Side-chain substitutions in a minibinder against a LuxR-type regulatory protein

The target is the regulatory protein LuxR:Response regulator receiver from the Terrabacteria group, or possibly one domain of it.

Target sequence: MPAQLFPDLTEREREVLALIAQGHGNQAIADQLFLSLKTVRNHVSNIFSKLQVADRAQAILRAREAGLGQGRG

Starting binder sequence: MSEEERRKRRAIRELRRLLREVEKFKDRMDEHERRVFRRAKKRVAELVRKNGSLSALEDILEFLKNFLASLRRQNQ

The predicted pose of the binder on its target:
């Protein structure tokens, strides 16, 4: 379904973006995916660049408009 | 045996060693840290049981190294 929404993102980046859209911070993402905080920060930076957004709020909005991170699933 | 399989075996040995080291701090962890550690142990067991990828093993290996380092700093 949403695999085509953000074609420039890697699979790992899509997992991170989905958690961003759910409102998780970087440490929560690291704990959830068992990644280092440095690795999560790198993914977040790459996601923002690929989505051409300036901050986390814009990334959340973009992802939710596309249907990611919906609590109703 | 392939080089990837050899690297997986080394990663699993190191993971077991790290889990043992982190276990030493269990009485000094807060509730959040205990929950994260419990979930990490479950994830390692799952990866071993399912012959998980080298990448997944290396990710949680790095996670546990940082987790242990954080516990050591808090208890200096």
């Amino acid at each position: 379904m949403p695999a085509q929404l953000f074609p420039d993102l890697t699979e790992r980046e899509r997992e991170v973006l989905a958690l961003i859209a759910q409102g998780h911070g970087n440490q929560a993402i690291a704990d959830q995916l068992f990644l280092s905080l440095k690795t999560v920060r790198n993914h977040v930076s790459n996601i923002f660049s690929k989505l051409q957004v300036a901050d986390r709020a814009q990334a959340i909005l973009r992802a939710r408009e596309a249907g990611l991170g919906q609590g109703r699933g | 045996m392939s080089e990837e399989e050899r690297r997986k075996r080394r990663a699993i040995r190191e993971l077991r060693r790290l889990l043992r080291e982190v276990e030493k701090f269990k009485d000094r962890m807060d509730e959040h840290e205990r929950r994260v550690f419990r979930r990490a142990k479950k994830r390692v067991a799952e990866l071993v049981r399912k012959n998980g990828s080298l990448s997944a093993l290396e990710d949680i290996l790095e996670f546990l190294k940082n987790f242990l380092a954080s516990l050591r700093r808090q208890n200096q």

All structures and binding outcomes described here are computed rather than measured.

Variant 1. The mutation A56D places aspartate in helix 3 of the binder, where Ala56 has no steady contact with the target. The binder with A56D is predicted to outbind the starting design, and becomes the parent sequence, the design on which further mutations are made. Asp56 forms a salt bridge with target Arg12, and this added charge pairing probably accounts for the gain.

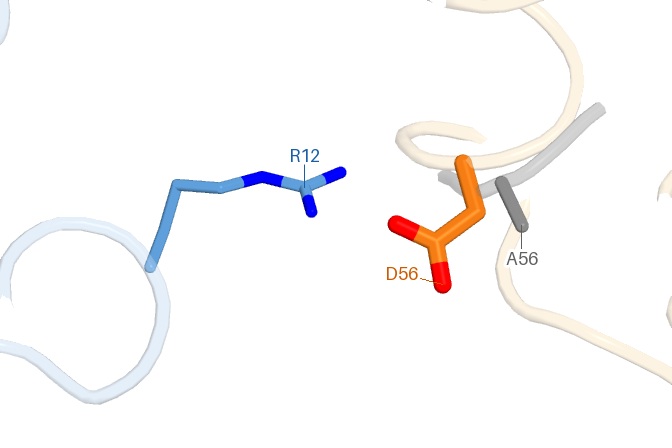
A56D is shown with target Arg12, with the old side chain in gray, the new one in orange and the target residue in blue. Each close-up shows one of several predicted models, with close polar atoms joined by dashes; the text goes by what most predictions agree on, which may be fewer bonds.

Variant 2. I60T replaces binder Ile60, which rests against target Phe34 from helix 3. Judged by the predictions, I60T is a large loss for binding, and the parent sequence is retained. The variant cannot be placed reliably on the target. Threonine is smaller and more polar than isoleucine, so it probably gives the aromatic ring a poorer nonpolar surface.

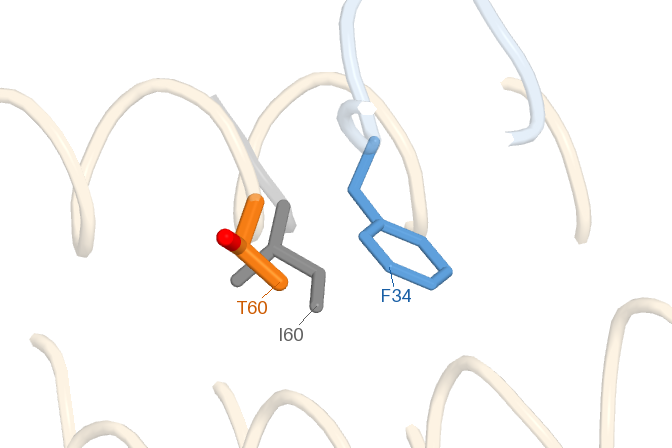
I60T is shown with target Phe34.

Variant 3. D56H substitutes histidine for the binder aspartate that pairs with target Arg12. The conclusion for D56H is that predicted binding deteriorates, so Asp56 stays. His56 only grazes the arginine. A mostly neutral ring presumably cannot replace the attraction between a carboxylate and a positive side chain.

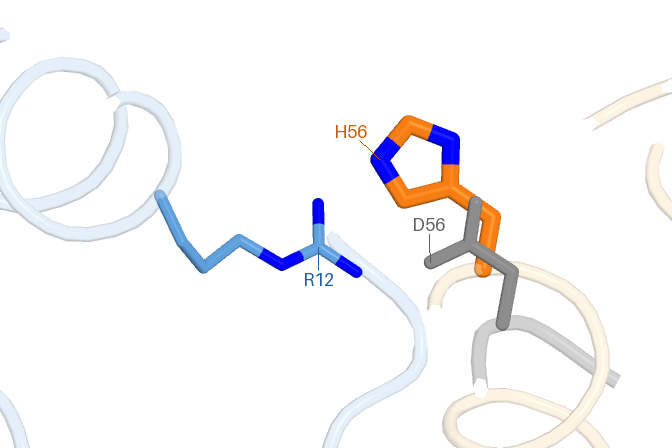
D56H is shown with target Arg12.

Variant 4. F63L alters binder Phe63 in helix 3, whose ring lies against target Asp31, Phe34 and Leu35. The binder with F63L is predicted to underperform the parent sequence by a wide margin and is set aside. No dependable bound arrangement emerges. Leucine remains hydrophobic, which suggests that the position also needs the breadth or flat shape of the ring.

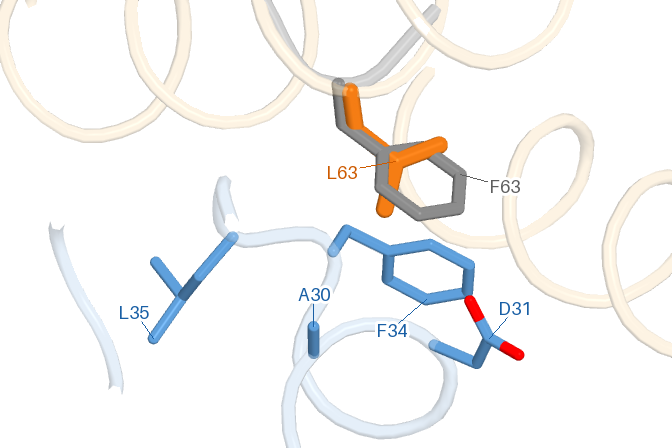
F63L is laid onto the parent's pose, with target Ala30, Asp31, Phe34 and Leu35.

Variant 5. A40F enlarges binder Ala40, a helix 2 residue that touches target Phe34. As modelled, A40F is a severe loss for binding, and alanine is kept. The new contacts are unknown because the binder's placement is uncertain. Aromatic rings often associate well, but a space that suits a methyl group probably cannot hold a phenyl ring too.

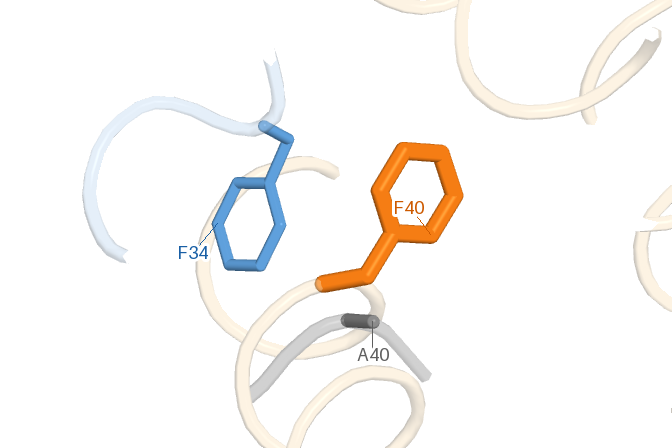
A40F is shown with target Phe34.

Variant 6. H32K changes binder His32 in helix 2, which hydrogen-bonds to target Asp31. The finding for H32K is that computed binding deteriorates sharply, leaving the parent sequence in place. The model settles on no trustworthy complex. Although lysine complements the charge of aspartate, its long, flexible chain may position a hydrogen-bond donor less well than a rigid ring does.

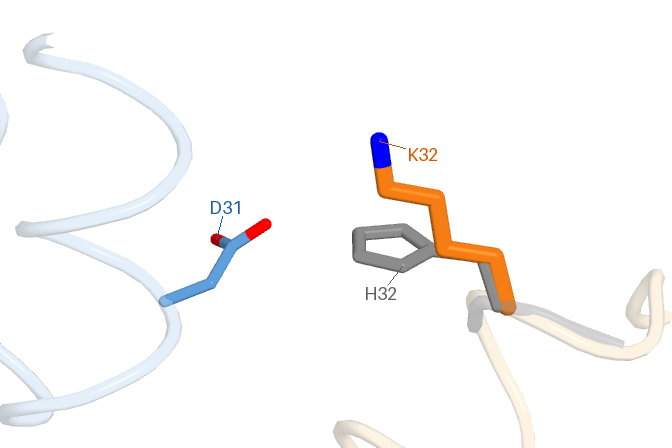
H32K is laid onto the parent's pose, with target Asp31.

Variant 7. D56E and I60L are made together in binder helix 3, where Asp56 pairs with target Arg12 and Ile60 contacts target Phe34. The binder with both mutations is expected to underperform the parent sequence, and neither is carried forward. Glu56 has no steady target contact, whereas Leu60 still meets the phenylalanine. The longer acid may be poorly placed for the salt bridge, or leucine's different branching may fit less well, but the two effects cannot be separated here.

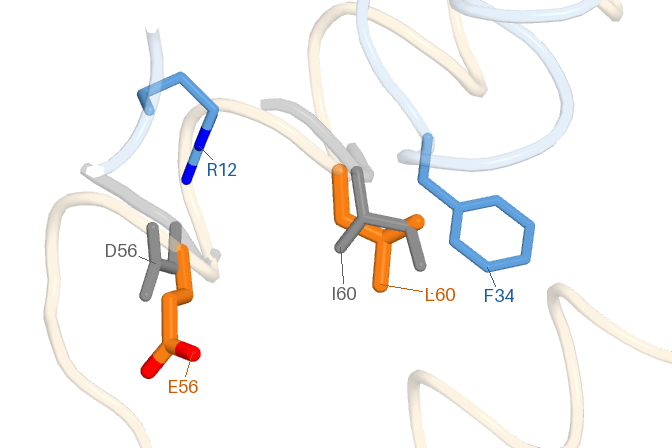
D56E and I60L are shown with target Arg12 and Phe34.

Variant 8. A40I puts a branched aliphatic side chain where binder Ala40 meets target Phe34. On the computed evidence, A40I is a large loss for binding and is discarded. The variant has no well-defined position on the target. Since isoleucine and phenylalanine fare alike, the likely constraint at this site is size.

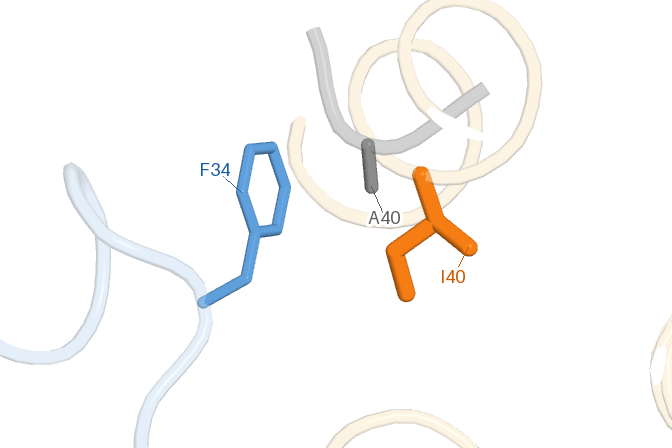
A40I is shown with target Phe34.

Variant 9. D59M replaces binder Asp59 in helix 3, which forms a salt bridge with target Arg12 and leans on target Leu35. The result for D59M is that predicted binding falls steeply, so the aspartate remains. The modelled complex is too uncertain to assign contacts. Methionine could in principle pack beside leucine, but it has no charge to offer the arginine, which suggests that the salt bridge is the more important role.

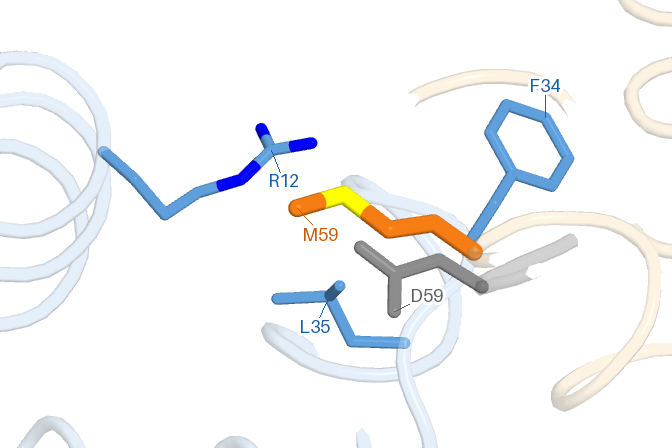
D59M is shown with target Arg12, Phe34 and Leu35.

Variant 10. F63V exchanges the binder ring that spans target Asp31, Phe34 and Leu35 for valine. The binder with F63V falls far below the parent sequence in predicted binding, and Phe63 is retained. Its docking is unresolved. Valine is shorter than leucine and less favorable in a helix, so it probably leaves much of this patch uncovered.

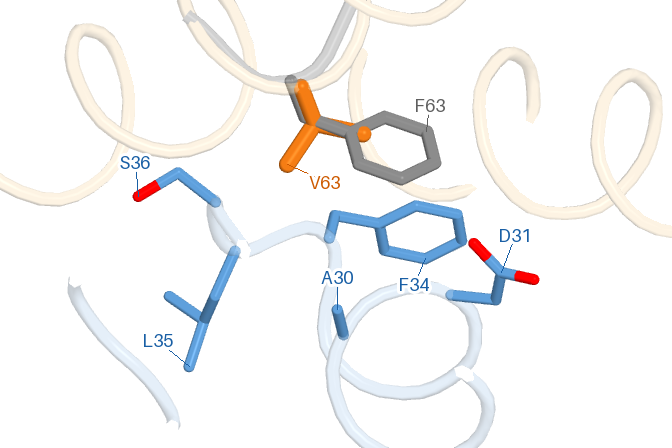
F63V is laid onto the parent's pose, with target Ala30, Asp31, Phe34, Leu35 and Ser36.

Variant 11. I60Y introduces tyrosine where binder Ile60 contacts target Phe34. By the model's account, I60Y is a heavy loss for binding, and the parent sequence stands. No reliable binding geometry is found. Tyrosine may be too bulky, and together with the threonine result this points to a need for a nonpolar side chain of intermediate size.

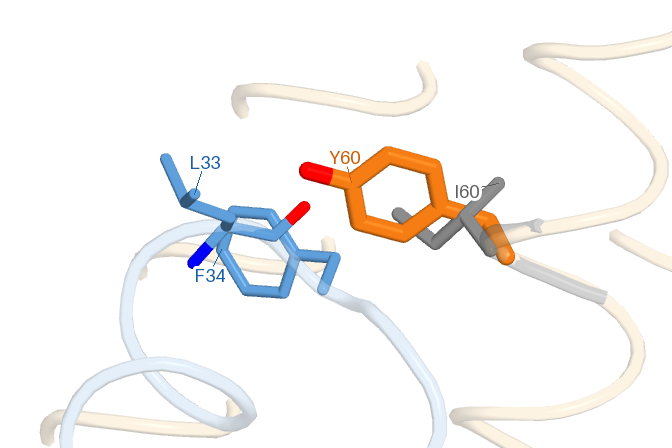
I60Y is laid onto the parent's pose, with target Leu33 and Phe34.

Variant 12. F63K places lysine where binder Phe63 covers target Asp31, Phe34 and Leu35. The conclusion for F63K is that modelled binding deteriorates greatly, and the mutation is dropped. How this variant would sit on the target is unclear. Any attraction to the aspartate apparently fails to make up for the ring, consistent with the leucine and valine results.

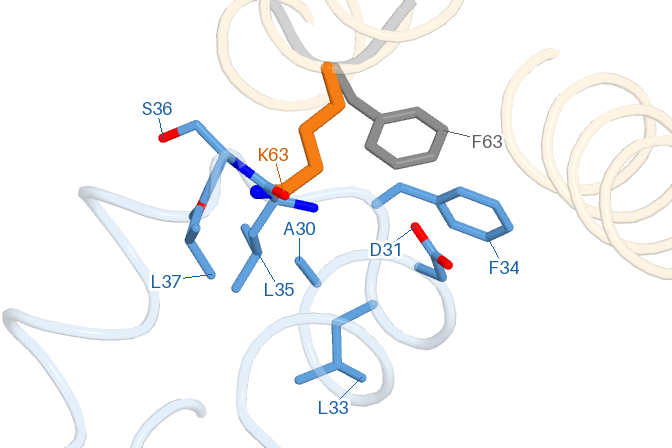
F63K is laid onto the parent's pose, with target residues including Asp31, Phe34 and Leu35.

Variant 13. N66Q lengthens binder Asn66, a helix 3 residue that only brushes target Ser36. The binder with N66Q is predicted to outbind the parent sequence and replaces it. Gln66 lies against target Ser36 and Leu37 and hydrogen-bonds to the backbone of Leu37. The extra methylene probably gives the amide enough reach to engage the point where the target's loop enters a helix.

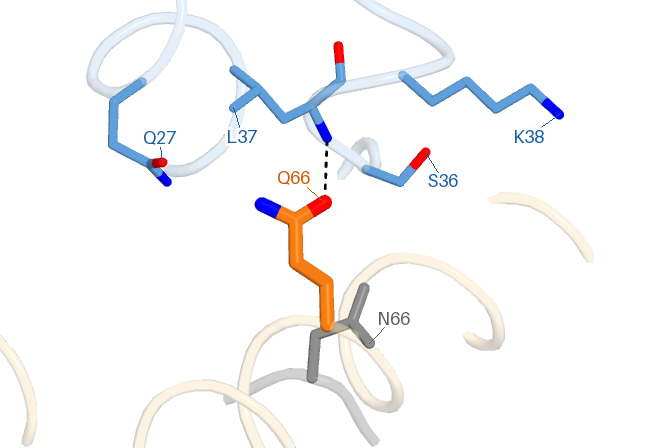
N66Q is shown with target Gln27, Ser36, Leu37 and Lys38.

Variant 14. Q66E converts binder Gln66, which contacts target Ser36 and Leu37 and bonds to the latter's backbone, into an acid of similar size. Judged by the predictions, Q66E is a gain for binding, and it enters the parent sequence. Glu66 makes the same contacts, so these alone do not explain the improvement. A carboxylate may accept the backbone hydrogen bond more strongly, and negative charge generally suits the start of a helix, particularly with target Lys38 nearby.

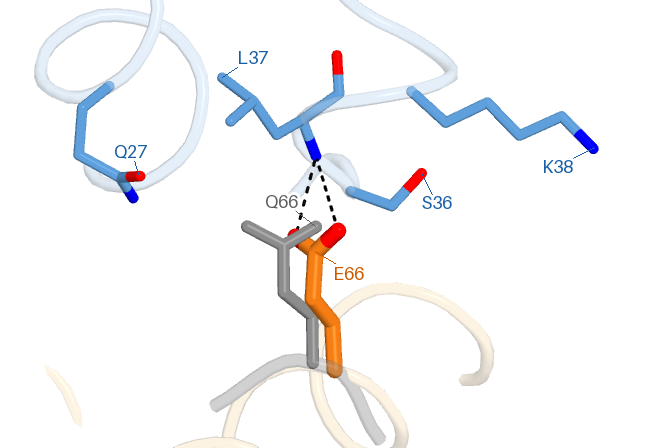
Q66E is shown with target Gln27, Ser36, Leu37 and Lys38.

Variant 15. D30S and H32Y change binder Asp30, a loop residue without steady target contact, and binder His32, the hydrogen-bond partner of target Asp31. The finding for this pair is that predicted binding improves, and both mutations are carried forward. Ser30 likewise makes no steady contact, while Tyr32 preserves the hydrogen bond and also rests against the target aspartate. The added packing may help, as may the altered charge or conformation of the loop, but neither mutation is tested alone.

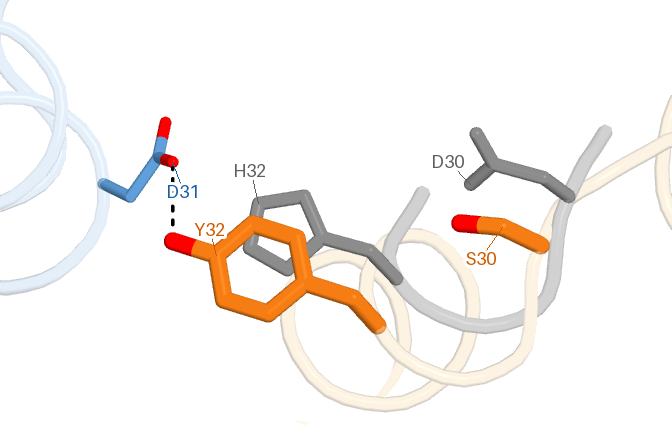
D30S and H32Y are shown with target Asp31.

Variant 16. E66L substitutes leucine for binder Glu66, which touches target Ser36 and hydrogen-bonds to the backbone of target Leu37. As computed, E66L is a large loss for binding, so glutamate is kept. Leu66 still touches the serine, but the backbone bond disappears, and binder Phe63 loses a contact with target Ala30. Alongside the asparagine and glutamine results, this suggests that the position needs both reach and a hydrogen-bonding tip.

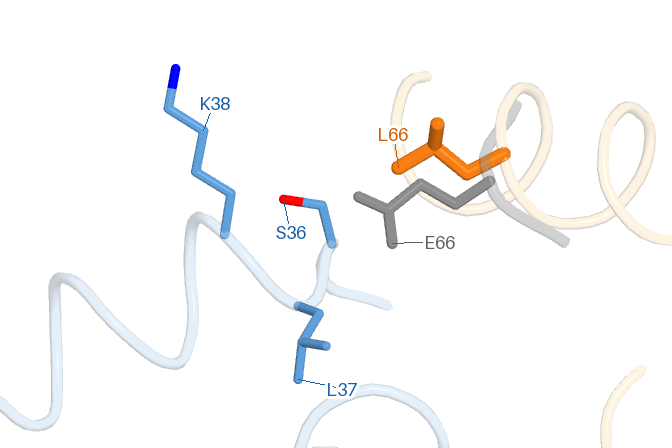
E66L is shown with target Ser36, Leu37 and Lys38.

The best design overall is variant 15, which differs from the start by D30S, H32Y, A56D and N66E. It is predicted to bind far better than the starting design, and its interface is modelled with confidence.

Final binder sequence: MSEEERRKRRAIRELRRLLREVEKFKDRMSEYERRVFRRAKKRVAELVRKNGSLSDLEDILEFLKEFLASLRRQNQ

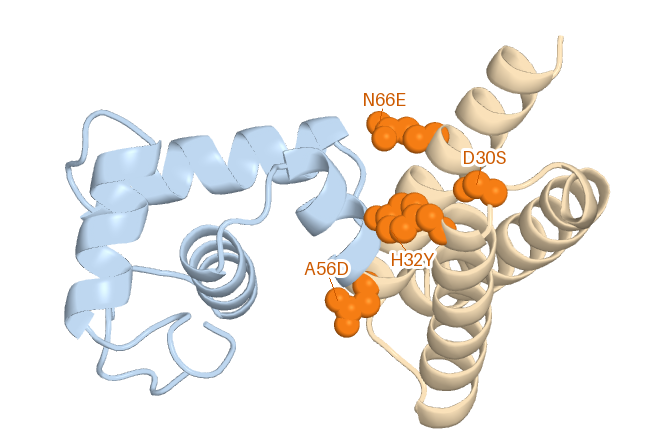
The final complex is shown with the target in pale blue, the binder in pale orange and the side chains that differ from the start as orange spheres.

The predictions favor a binder that fits closely around target Phe34. Binder Arg39, Ala40 and Arg43 meet this loop residue from helix 2, and Ile60 and Phe63 meet it from helix 3. The preferred side chains are a small one at position 40, a medium nonpolar one at 60, and an aromatic ring at 63, which also covers target Ala30, Asp31 and Leu35. Binder Arg39 additionally hydrogen-bonds to the backbone of target Gln32, and binder Val36 rests on target Asp31, but positions 36, 39 and 43 are never varied, so their preferences remain open.

Around this center, the predictions favor polar groups of suitable length and charge. Binder Asp59 pairs with target Arg12. Aspartate is also preferred at binder position 56, although its salt bridge is not among the steady contacts of the final model. Glutamate does best at binder position 66, where it reaches the backbone of target Leu37, and a hydrogen-bonding ring, histidine or tyrosine, suits binder position 32 opposite target Asp31. On the same computed evidence, the binder changes to avoid are added bulk at 40, a polar or oversized residue at 60, loss of the ring at 63, lysine at 32, removal of the acid at 56 or 59, and a short or nonpolar side chain at 66.